# Fitting an Antibody Fv to a Helix-and-Strand Face of Butyrate Kinase

## The target and its site

The target is butyrate kinase from *Dyella psychrodurans*, an enzyme that transfers phosphate between ATP and butyrate; the sequence used here may be only one domain of it.

Target sequence: MISIVLLINPGSSKIEKLEEAPELLERDGIVFSLRGGPRTPQPTGDRVWDPVAVYAPDELTEEEFQQLFEASRGRVQELNLKY

The site combines a strand-and-loop patch around Asn9, Pro10 and Ile30 with a helical patch running from Glu64 to Asn80. It offers greasy surface, an acidic spot at Glu64, and basic side chains at Arg73 and Arg75.

The binder is an antibody Fv with a heavy chain (HC) and a light chain (LC), each numbered sequentially from its first residue.

Starting binder: VH: QVQLPESGPRLVKPSETLSLTCSVSGESISSSGSASTWIRQHPGKGLEWIGNIYPRLPTNYSPSLKTRLTISIDTSKNQFYLRLNSATAADTAVYYCARKNSGFTPSVGPYTTIKVWGQGTTVTVSS VL: DIVMTQSPLSLPVTPGEPASISCRSSQSLLISDGNSDLDWYLQKPGQSPQLLIYLASKRASGVPDRFSGSGSGTYFTLKISRVEAEDVGVYYCMQSLGPPVTFGQGTKVEIK

Structure prediction before any mutation:
């Protein structure tokens, strides 16, 4: 299983579990593209993590994605893990 | 100084569409990480969030209003809009537009807070 | 939805005395650095709401230091160390951690 992190906007995100991380996903009429991963994080304490893949709306530029990523780090702990 | 006057018809007939405009001055609504927000307050009641819109990102809608609700933005006019279809008396309220500033701390990422509120406009839905 | 519950809903106060308002969330508001994403707003009579506290404990610009916020996770407190007449109005807590954005019911503070 892979943790699929969908970054939607600064105020919302979703995490889904899928067996694969496809290049594109569609949810609620929005096309999301794979921006990072899947990669397995290092354990934190006793917790072992599934591989993490990060998605954002496909139309975002790399700069816009980086802004959304930084805006989302406080709410999405998977974005703060070491790999 | 940021200002957010709300405008639109103050009386709406049942089944018609409630439409409001927020005209923003003193800052750009295209600012990175910022959200434009609608909030309402029914007579004698508390605050109810309606939705957020971000430039080029998906809109968040209140689940209870989503089927009737459209929020849109026109960055060239520095305006954002509320449309609520099939109005009923239950939609009578003071409507506020507001700007949510996103800030970053080194350890937090964005905090999202409403720093600027419009003065509010009363919309009455009545025969 | 994250339900925000305030107590008390009505708070008569005497000027010069302290006041305390609590807010509970149905889910944790902790974010990844250990801060909690909880705001407090004041709506003075006849006015729009104004921000007092963000991130549970940080005062907004221009807010007097008699206002303080505390708490973490699911339980938060707004305190006014010495109530002044201009502090009357309705106080709301708010979370925006997950959509929908939700407010507490409000606490009406008035001079008795």
């Amino acid at each position: 299983m892979i943790s699929i992190v969908l970054l939607i906007n600064p105020g919302s995100s979703k995490i889904e579990k899928l067996e694969e991380a496809p290049e594109l996903l569609e949810r609620d009429g929005i096309v999301f593209s794979l921006r990072g991963g899947p990669r397995t994080p290092q354990p934190t304490g006793d917790r072992v993590w599934d591989p993490v893949a990060v998605y954002a709306p496909d139309e975002l530029t790399e700069e816009e994605f980086q802004q959304l990523f930084e805006a989302s780090r406080g709410r999405v702990q998977e974005l703060n893990l070491k790999y | 100084q940021v200002q957010l006057p709300e405008s639109g018809p103050r009386l709406v007939k049942p089944s018609e569409t409630l439409s409001l405009t927020c005209s923003v001055s003193g800052e750009s609504i295209s600012s990175s990480g910022s959200a434009s927000t609608w909030i309402r307050q029914h007579p004698g009641k508390g605050l109810e969030w309606i939705g957020n819109i971000y430039p080029r990102l998906p809109t968040n809608y209140s689940p209870s209003l989503k089927t009737r609700l459209t929020i849109s933005i026109d960055t060239s006019k520095n305006q954002f809009y509320l449309r609520l279809n099939s109005a009923t008396a239950a939609d009578t309220a003071v409507y506020y537009c507001a700007r949510k500033n996103s800030g970053f701390t080194p350890s937090v990422g964005p905090y999202t807070t409403i720093k600027v509120w419009g003065q509010g406009t009363t919309v009455t839905v009545s025969s | 939805d994250i339900v925000m519950t305030q107590s008390p809903l009505s708070l008569p106060v005497t000027p010069g005395e302290p006041a305390s308002i609590s807010c509970r969330s149905s889910q944790s508001l902790l974010i990844s650095d250990g801060n909690s994403d909880l705001d407090w707003y004041l709506q003075k009579p006849g006015q729009s709401p104004q921000l007092l506290i963000y991130l549970a404990s940080k005062r907004a610009s221009g807010v007097p230091d008699r206002f303080s916020g505390s708490g973490s996770g699911t339980y938060f407190t707004l305190k006014i160390s010495r109530v002044e007449a201009e502090d009357v109005g309705v106080y709301y807590c708010m979370q925006s951690l997950g959509p929908p954005v939700t407010f507490g019911q409000g606490t009406k503070v008035e001079i008795k």

All structures and binding outcomes here are computed predictions, not laboratory measurements.

At the start, HC Tyr54, Leu57 and Pro58 pack on the strand side of the site, HC Arg56 forms a salt bridge with target Glu64, and the light chain lies around target Gly74 and Arg75.

## CDR-H1 and CDR-H2 beside the helix

The first mutant carries one replacement, HC G33V in CDR-H1. It ranks better than the starting design and becomes the baseline. Gly33 has no steady target contact, whereas Val33 packs on target Pro10, Gln67 and Ala71, and neighboring HC Leu57 now also reaches target Leu68. The likely reason is that a greasy side chain covers surface that glycine leaves open.

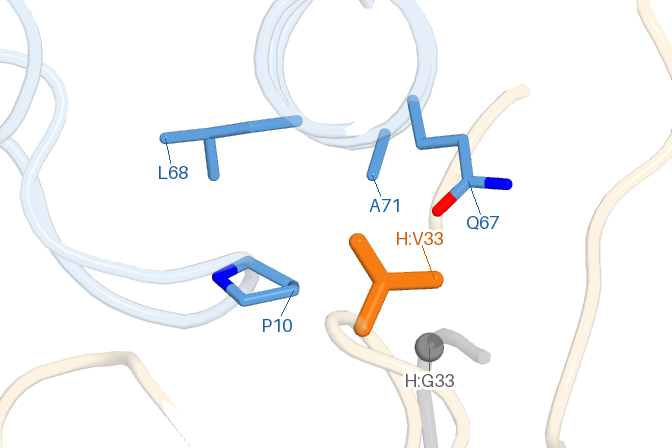
HC G33V beside target Pro10, Gln67, Leu68 and Ala71, with the old side chain in gray, the new one in orange and the target's residues in blue. Dashes in these pictures mark polar contacts in a single prediction; the discussion ignores those that don't recur across predictions.

The next mutant combines HC R56M in CDR-H2 with HC P110L in CDR-H3. It ranks worse, so the baseline stays. Arg56 pairs with target Glu64 and hydrogen-bonds to the backbone of target Glu59; Met56 keeps only packing on Glu64. At position 110, contact moves from target Gly74 to Arg73. Loss of the positive charge probably contributes, though the pair doesn't isolate it.

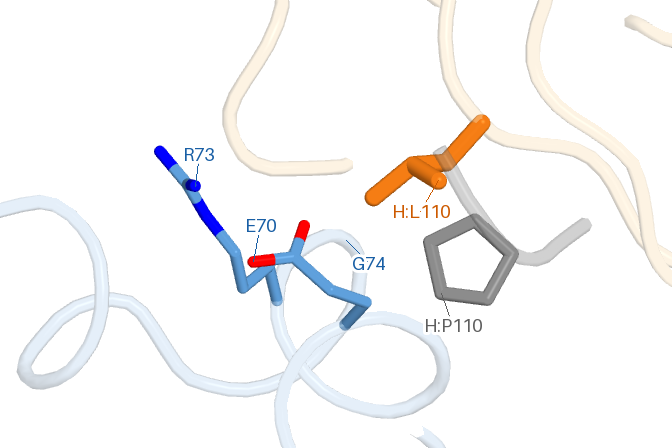
HC P110L near target Glu70, Arg73 and Gly74, with the old binder laid onto the new pose.

HC V33F and HC R56Y come together in the following mutant, which is predicted to be severely damaging; the baseline is unchanged. The model gives no reliable placement, so there are no new contacts to compare. Phe33 may be too bulky for the space Val33 fills against Pro10, Gln67 and Ala71, while Tyr56 lacks arginine's charge. Either could be at fault.

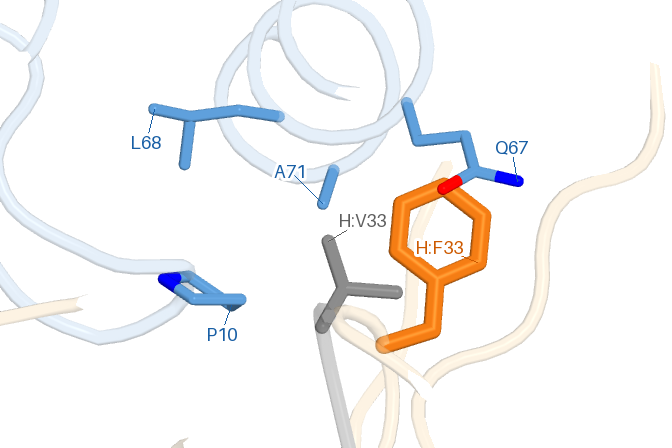
HC V33F near target Pro10, Gln67, Leu68 and Ala71.

## The strand patch and the light-chain edge

Here HC P58F in CDR-H2 is paired with LC I31L in CDR-L1. The mutant ranks far worse and is set aside. Phe58 keeps proline's packing on target Ile8 and Ile30 and its backbone hydrogen bond to Asn9, and LC Leu31 adds Arg75 to its packing on Gly74. The losses lie elsewhere: HC Ser32 no longer bonds to target Gln67, and HC Arg56 loses its packing on Glu64 and its bond to Glu59. The larger ring may disturb its neighbors, but the contacts don't settle which replacement is responsible.

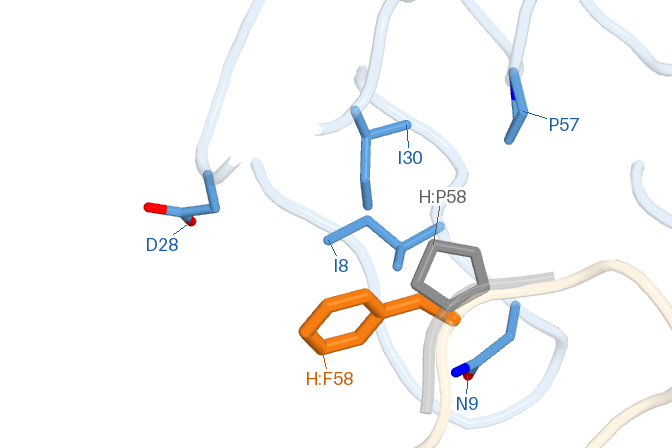
HC P58F near target Ile8, Asn9, Asp28, Ile30 and Pro57.

Another mutant joins HC V33A to HC N60K, in CDR-H1 and CDR-H2. The pair is expected to hurt affinity badly, and the baseline stands. Once more the predicted pose is too uncertain to read. In the baseline, Val33 packs on the helix and Asn60 hydrogen-bonds to target Asn9 and Ser12. Ala33 offers less greasy surface and Lys60 is longer and charged, so both are plausible suspects.

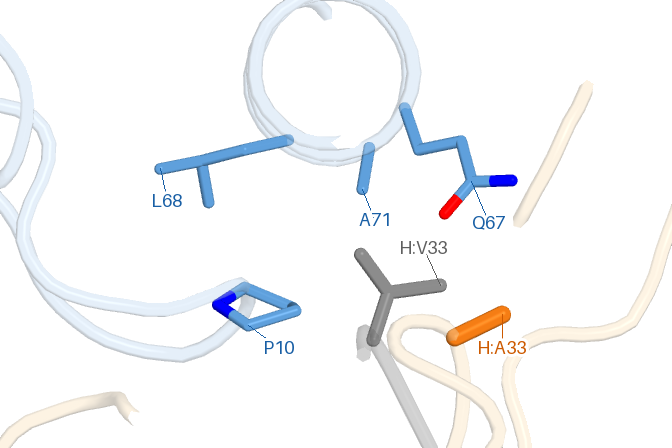
HC V33A near target Pro10, Gln67, Leu68 and Ala71, with the variant laid onto the earlier design's pose.

HC Y54L in CDR-H2 and LC S96R in CDR-L3 are tried together next. This mutant, too, ranks far worse and is not carried forward, again without a dependable pose. Tyr54 packs on target Asn9 and Pro10, and the backbone of LC Ser96 hydrogen-bonds to target Arg75. An arginine at LC 96 would bring positive charge toward a positively charged target residue, a probable source of repulsion, but the loss of the tyrosine ring may matter as well.

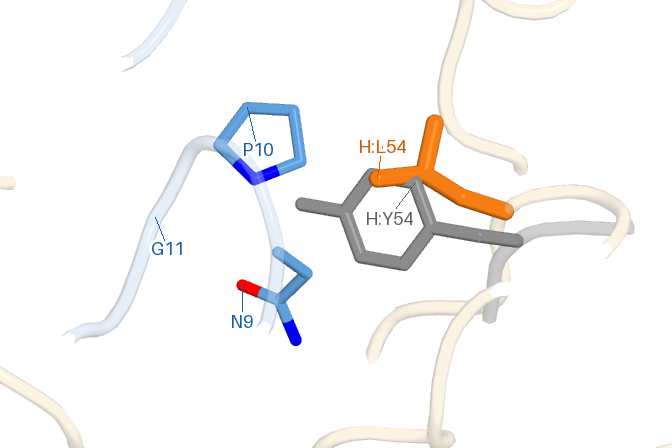
HC Y54L near target Asn9, Pro10 and Gly11, with the variant laid onto the earlier design's pose.

## The center of CDR-H2

HC L57F is a single replacement. It is expected to enhance affinity strongly, and Phe57 joins the baseline. Leu57 already packs on target Asn9, Leu60 and Leu68; Phe57 keeps all three and adds Pro10. Nearby, the HC Tyr54 side chain gains a hydrogen bond to the backbone of target Gly11, and HC Pro58 now packs on Pro57. HC Arg56 loses its bond to Glu59 and LC Leu97 its packing on Arg75, yet the larger aromatic surface appears to outweigh both.

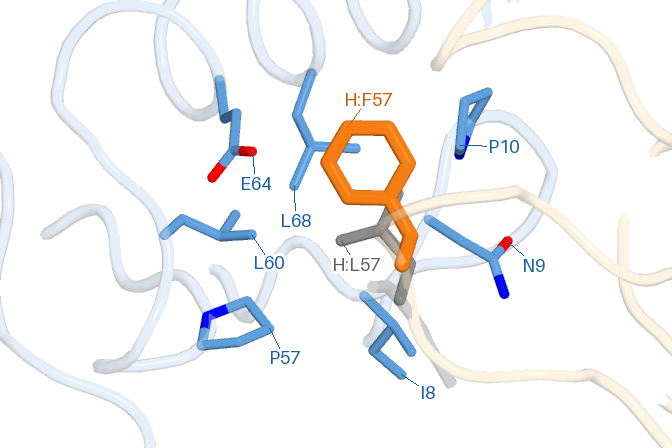
HC L57F among target Ile8, Asn9, Pro10, Pro57, Leu60, Glu64 and Leu68.

## The light chain around Gly74

The next mutant pairs HC T112S in CDR-H3 with LC S32V in CDR-L1. It ranks better, and both replacements enter the baseline. HC Ser112 loses threonine's hydrogen bond to target Arg75. LC Val32 gives up serine's side-chain bonds to the backbone of Arg73 and Gly74 but keeps its own backbone bond with Gly74, and it packs on Gly74, Arg75, Val76 and Gln77. That broader greasy contact is the likelier benefit, though the two changes are not separated.

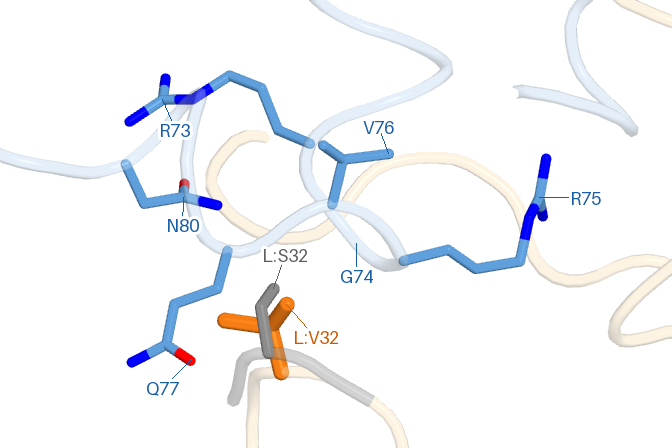
LC S32V near target Arg73, Gly74, Arg75, Val76, Gln77 and Asn80.

HC R56Y returns in a new pairing, with LC I31N. The mutant ranks worse, leaving the baseline as it was. Tyr56 still packs on target Glu64 but can't form the salt bridge, while LC position 31 makes only slight contact before and after. The lost charge is therefore the stronger suspect, not a proven cause.

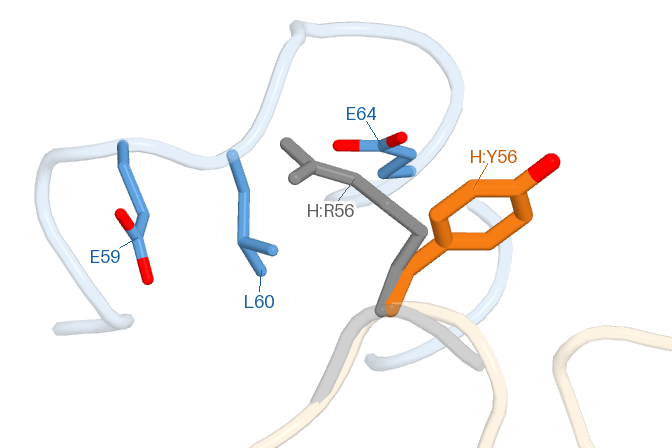
HC R56Y near target Glu59, Leu60 and Glu64.

## CDR-H3 and the tyrosine of CDR-H2

HC K115A, in CDR-H3, is tested alone. It is predicted to be tolerated, ranking about level with the baseline, which is retained. Neither Lys115 nor Ala115 has a steady target contact, so this side chain seems to lie outside the working interface.

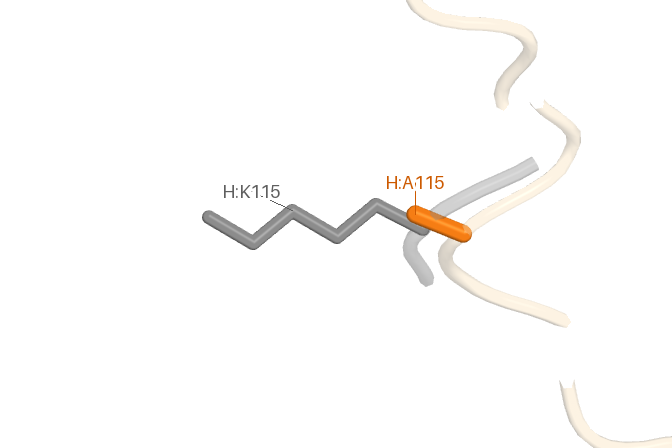
HC K115A in CDR-H3, with no target residue close enough to be drawn.

HC Y54K is combined with HC V108L. The mutant is predicted to be highly damaging, and the baseline remains. No trustworthy pose emerges. Val108 has no steady contact to lose, whereas Tyr54 packs on target Asn9 and Pro10 and bonds to the backbone of Gly11. Replacing an aromatic ring with a flexible charged chain is the probable problem, although the pairing leaves some doubt.

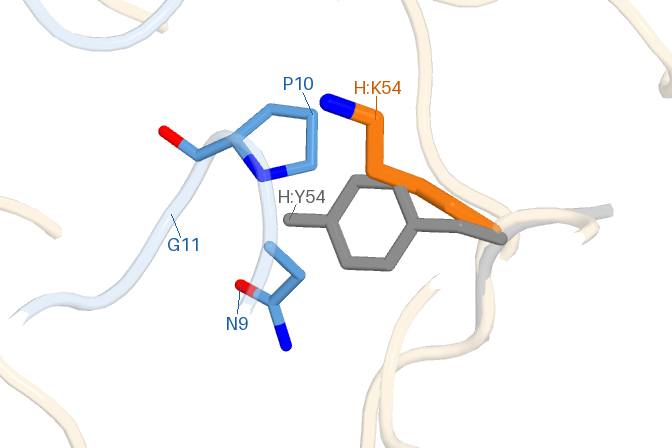
HC Y54K near target Asn9, Pro10 and Gly11, with the variant laid onto the earlier design's pose.

## CDR-H1 and CDR-H2 revisited

HC V33L and HC R56K form the next mutant. It ranks about even with the baseline, so neither is adopted. Leu33 keeps target Pro10 and Gln67 but loses Ala71; Lys56 packs on Glu64 without a modelled salt bridge. Both replacements preserve the general character of the originals, one greasy and one positively charged, which may be why the pair is tolerated.

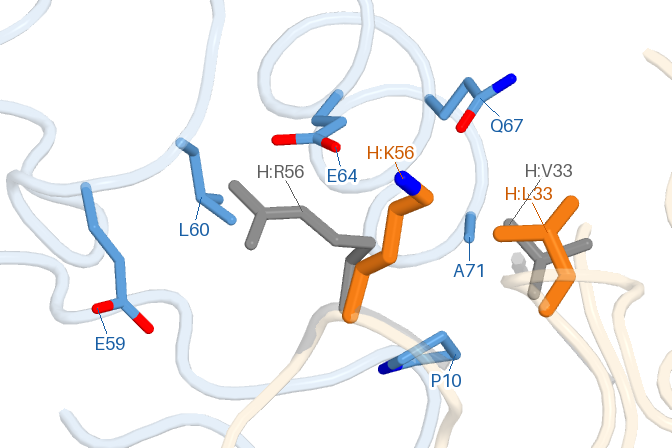
HC V33L and HC R56K near target Pro10, Glu59, Leu60, Glu64, Gln67 and Ala71.

HC R56G and HC P58R alter two nearby CDR-H2 positions at once. The mutant ranks far worse and is dropped. Its pose can't be trusted, but what is at stake is clear: Arg56's salt bridge to target Glu64, and Pro58's packing on Ile8, Ile30 and Pro57. Glycine removes the charge, and arginine puts a charge where the surface is largely greasy. Either may do the harm.

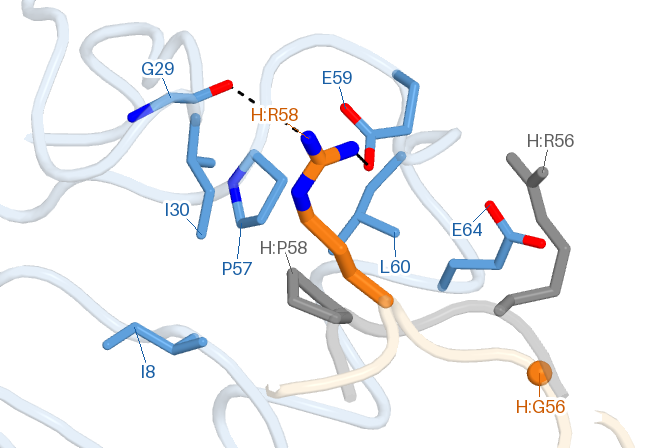
HC P58R and HC R56G near target Ile8, Gly29, Ile30, Pro57, Glu59, Leu60 and Glu64.

## Small side chains in both chains

HC V33A appears again, now with LC V32S. Together they are expected to reduce affinity greatly, and the baseline holds. Ala33 grazes target Pro10 and loses Gln67 and Ala71. LC Ser32 regains hydrogen bonds to the backbone of Arg73 and Gly74 but no longer packs on Arg75, Val76 or Gln77. Lost greasy contact in both places fits the result, with the shares unknown.

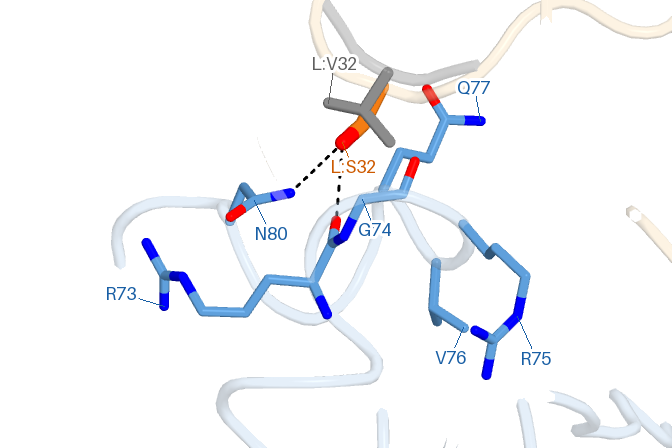
LC V32S near target Arg73, Gly74, Arg75, Val76, Gln77 and Asn80.

HC R56F and LC V32I make up another mutant. It ranks worse, and the baseline does not change. LC Ile32 reproduces every listed contact of Val32, while HC Phe56 packs on target Glu64 but loses the salt bridge. Suspicion falls on the missing charge, though a subtler cost from isoleucine can't be excluded.

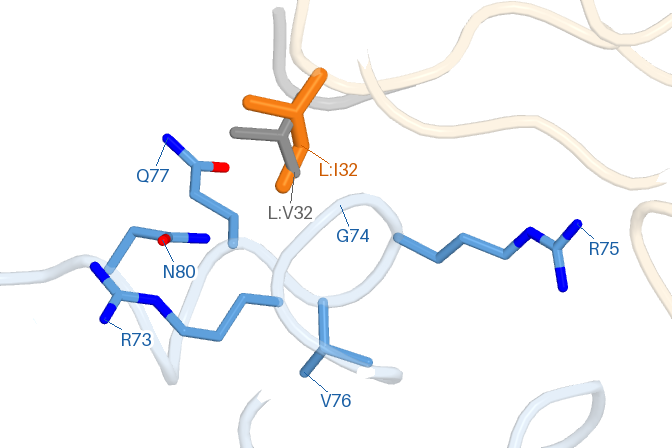
LC V32I near target Arg73, Gly74, Arg75, Val76, Gln77 and Asn80.

## The heavy-chain loops

HC S32A in CDR-H1 is joined by HC V108Y in CDR-H3. The mutant is predicted to be neutral, and the baseline is kept. Ala32 loses serine's hydrogen bond to target Gln67, while Tyr108 only grazes Gly74. Either that bond contributes little, or a small gain offsets its loss.

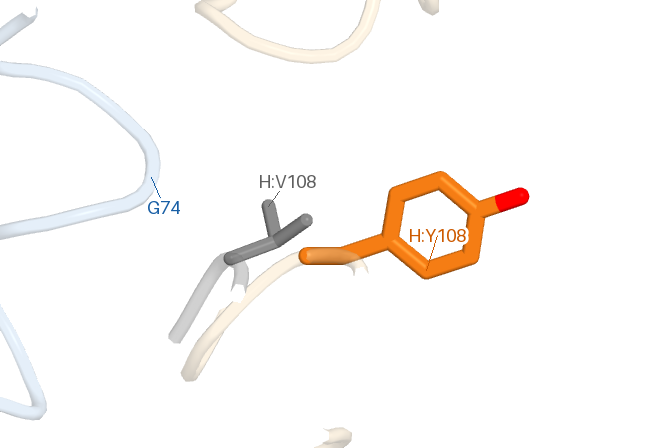
HC V108Y near target Gly74.

Two CDR-H3 replacements follow, HC P106S and HC S112Y. The result is about equal to the baseline, which stays in place. Position 106 has no steady contact either way. Tyr112, by contrast, packs on target Pro10 and Arg75 and bonds to the backbone of Pro10 and Ala71. The contacts don't explain why so many additions bring no predicted gain.

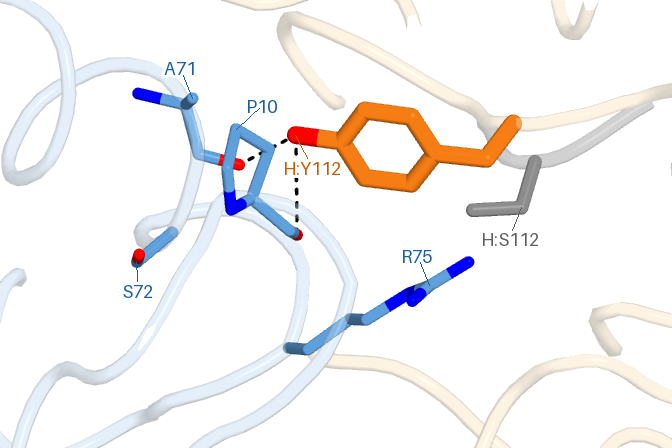
HC S112Y near target Pro10, Ala71, Ser72 and Arg75.

HC N60S in CDR-H2 is paired with HC K100G in CDR-H3. The mutant ranks better, and both replacements are carried forward. Ser60 keeps the hydrogen bond to target Asn9 but loses the one to Ser12, and position 100 has no steady contact before or after. The listed contacts don't account for the improvement.

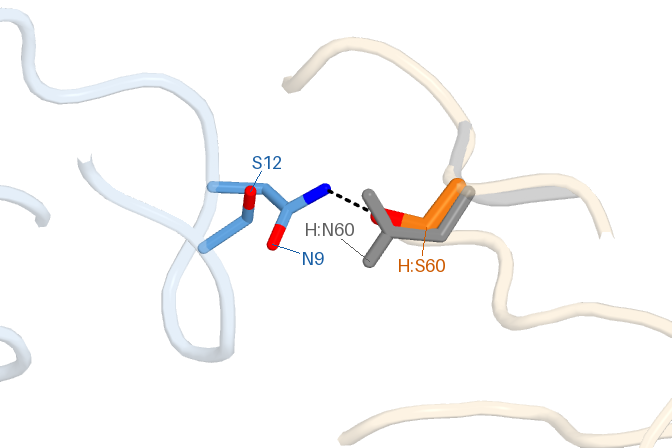
HC N60S near target Asn9 and Ser12.

## The complete complex

The last baseline is the best design overall, and it ranks far better than the starting binder. It carries HC G33V, L57F, N60S, K100G and T112S, with LC S32V.

Final binder: VH: QVQLPESGPRLVKPSETLSLTCSVSGESISSSVSASTWIRQHPGKGLEWIGNIYPRFPTSYSPSLKTRLTISIDTSKNQFYLRLNSATAADTAVYYCARGNSGFTPSVGPYSTIKVWGQGTTVTVSS VL: DIVMTQSPLSLPVTPGEPASISCRSSQSLLIVDGNSDLDWYLQKPGQSPQLLIYLASKRASGVPDRFSGSGSGTYFTLKISRVEAEDVGVYYCMQSLGPPVTFGQGTKVEIK

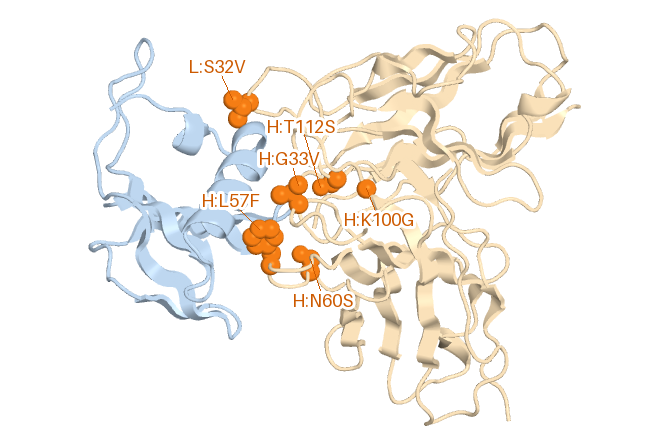
The whole final complex, with the target in pale blue, the binder in pale orange and the side chains that differ from the start as orange spheres.

## What this target wants from a binder

The predictions favor a greasy, partly aromatic CDR-H2 core. HC Phe57 is the clearest lesson, because it was tested alone: it spans target Asn9, Pro10, Leu60, Glu64 and Leu68. Tyr54 and Pro58 support it, and every mutant that replaces either one ranks far worse, though always with a second change present.

HC 33 favors a medium-sized greasy side chain. Valine beats glycine on its own, and leucine is tolerated in a pair; alanine and phenylalanine appear only in mutants that fare far worse.

HC 56 seems to need positive charge opposite target Glu64. Lysine is tolerated in a pair, whereas methionine, tyrosine, phenylalanine and glycine all occur in losing combinations. At HC 60, small polar residues look suitable, and lysine is suspect.

On the light chain, valine at position 32 suits the surface from Gly74 to Gln77, and arginine at 96 is best avoided near target Arg75. Much of CDR-H3 appears more permissive, and added contacts there don't guarantee a better prediction.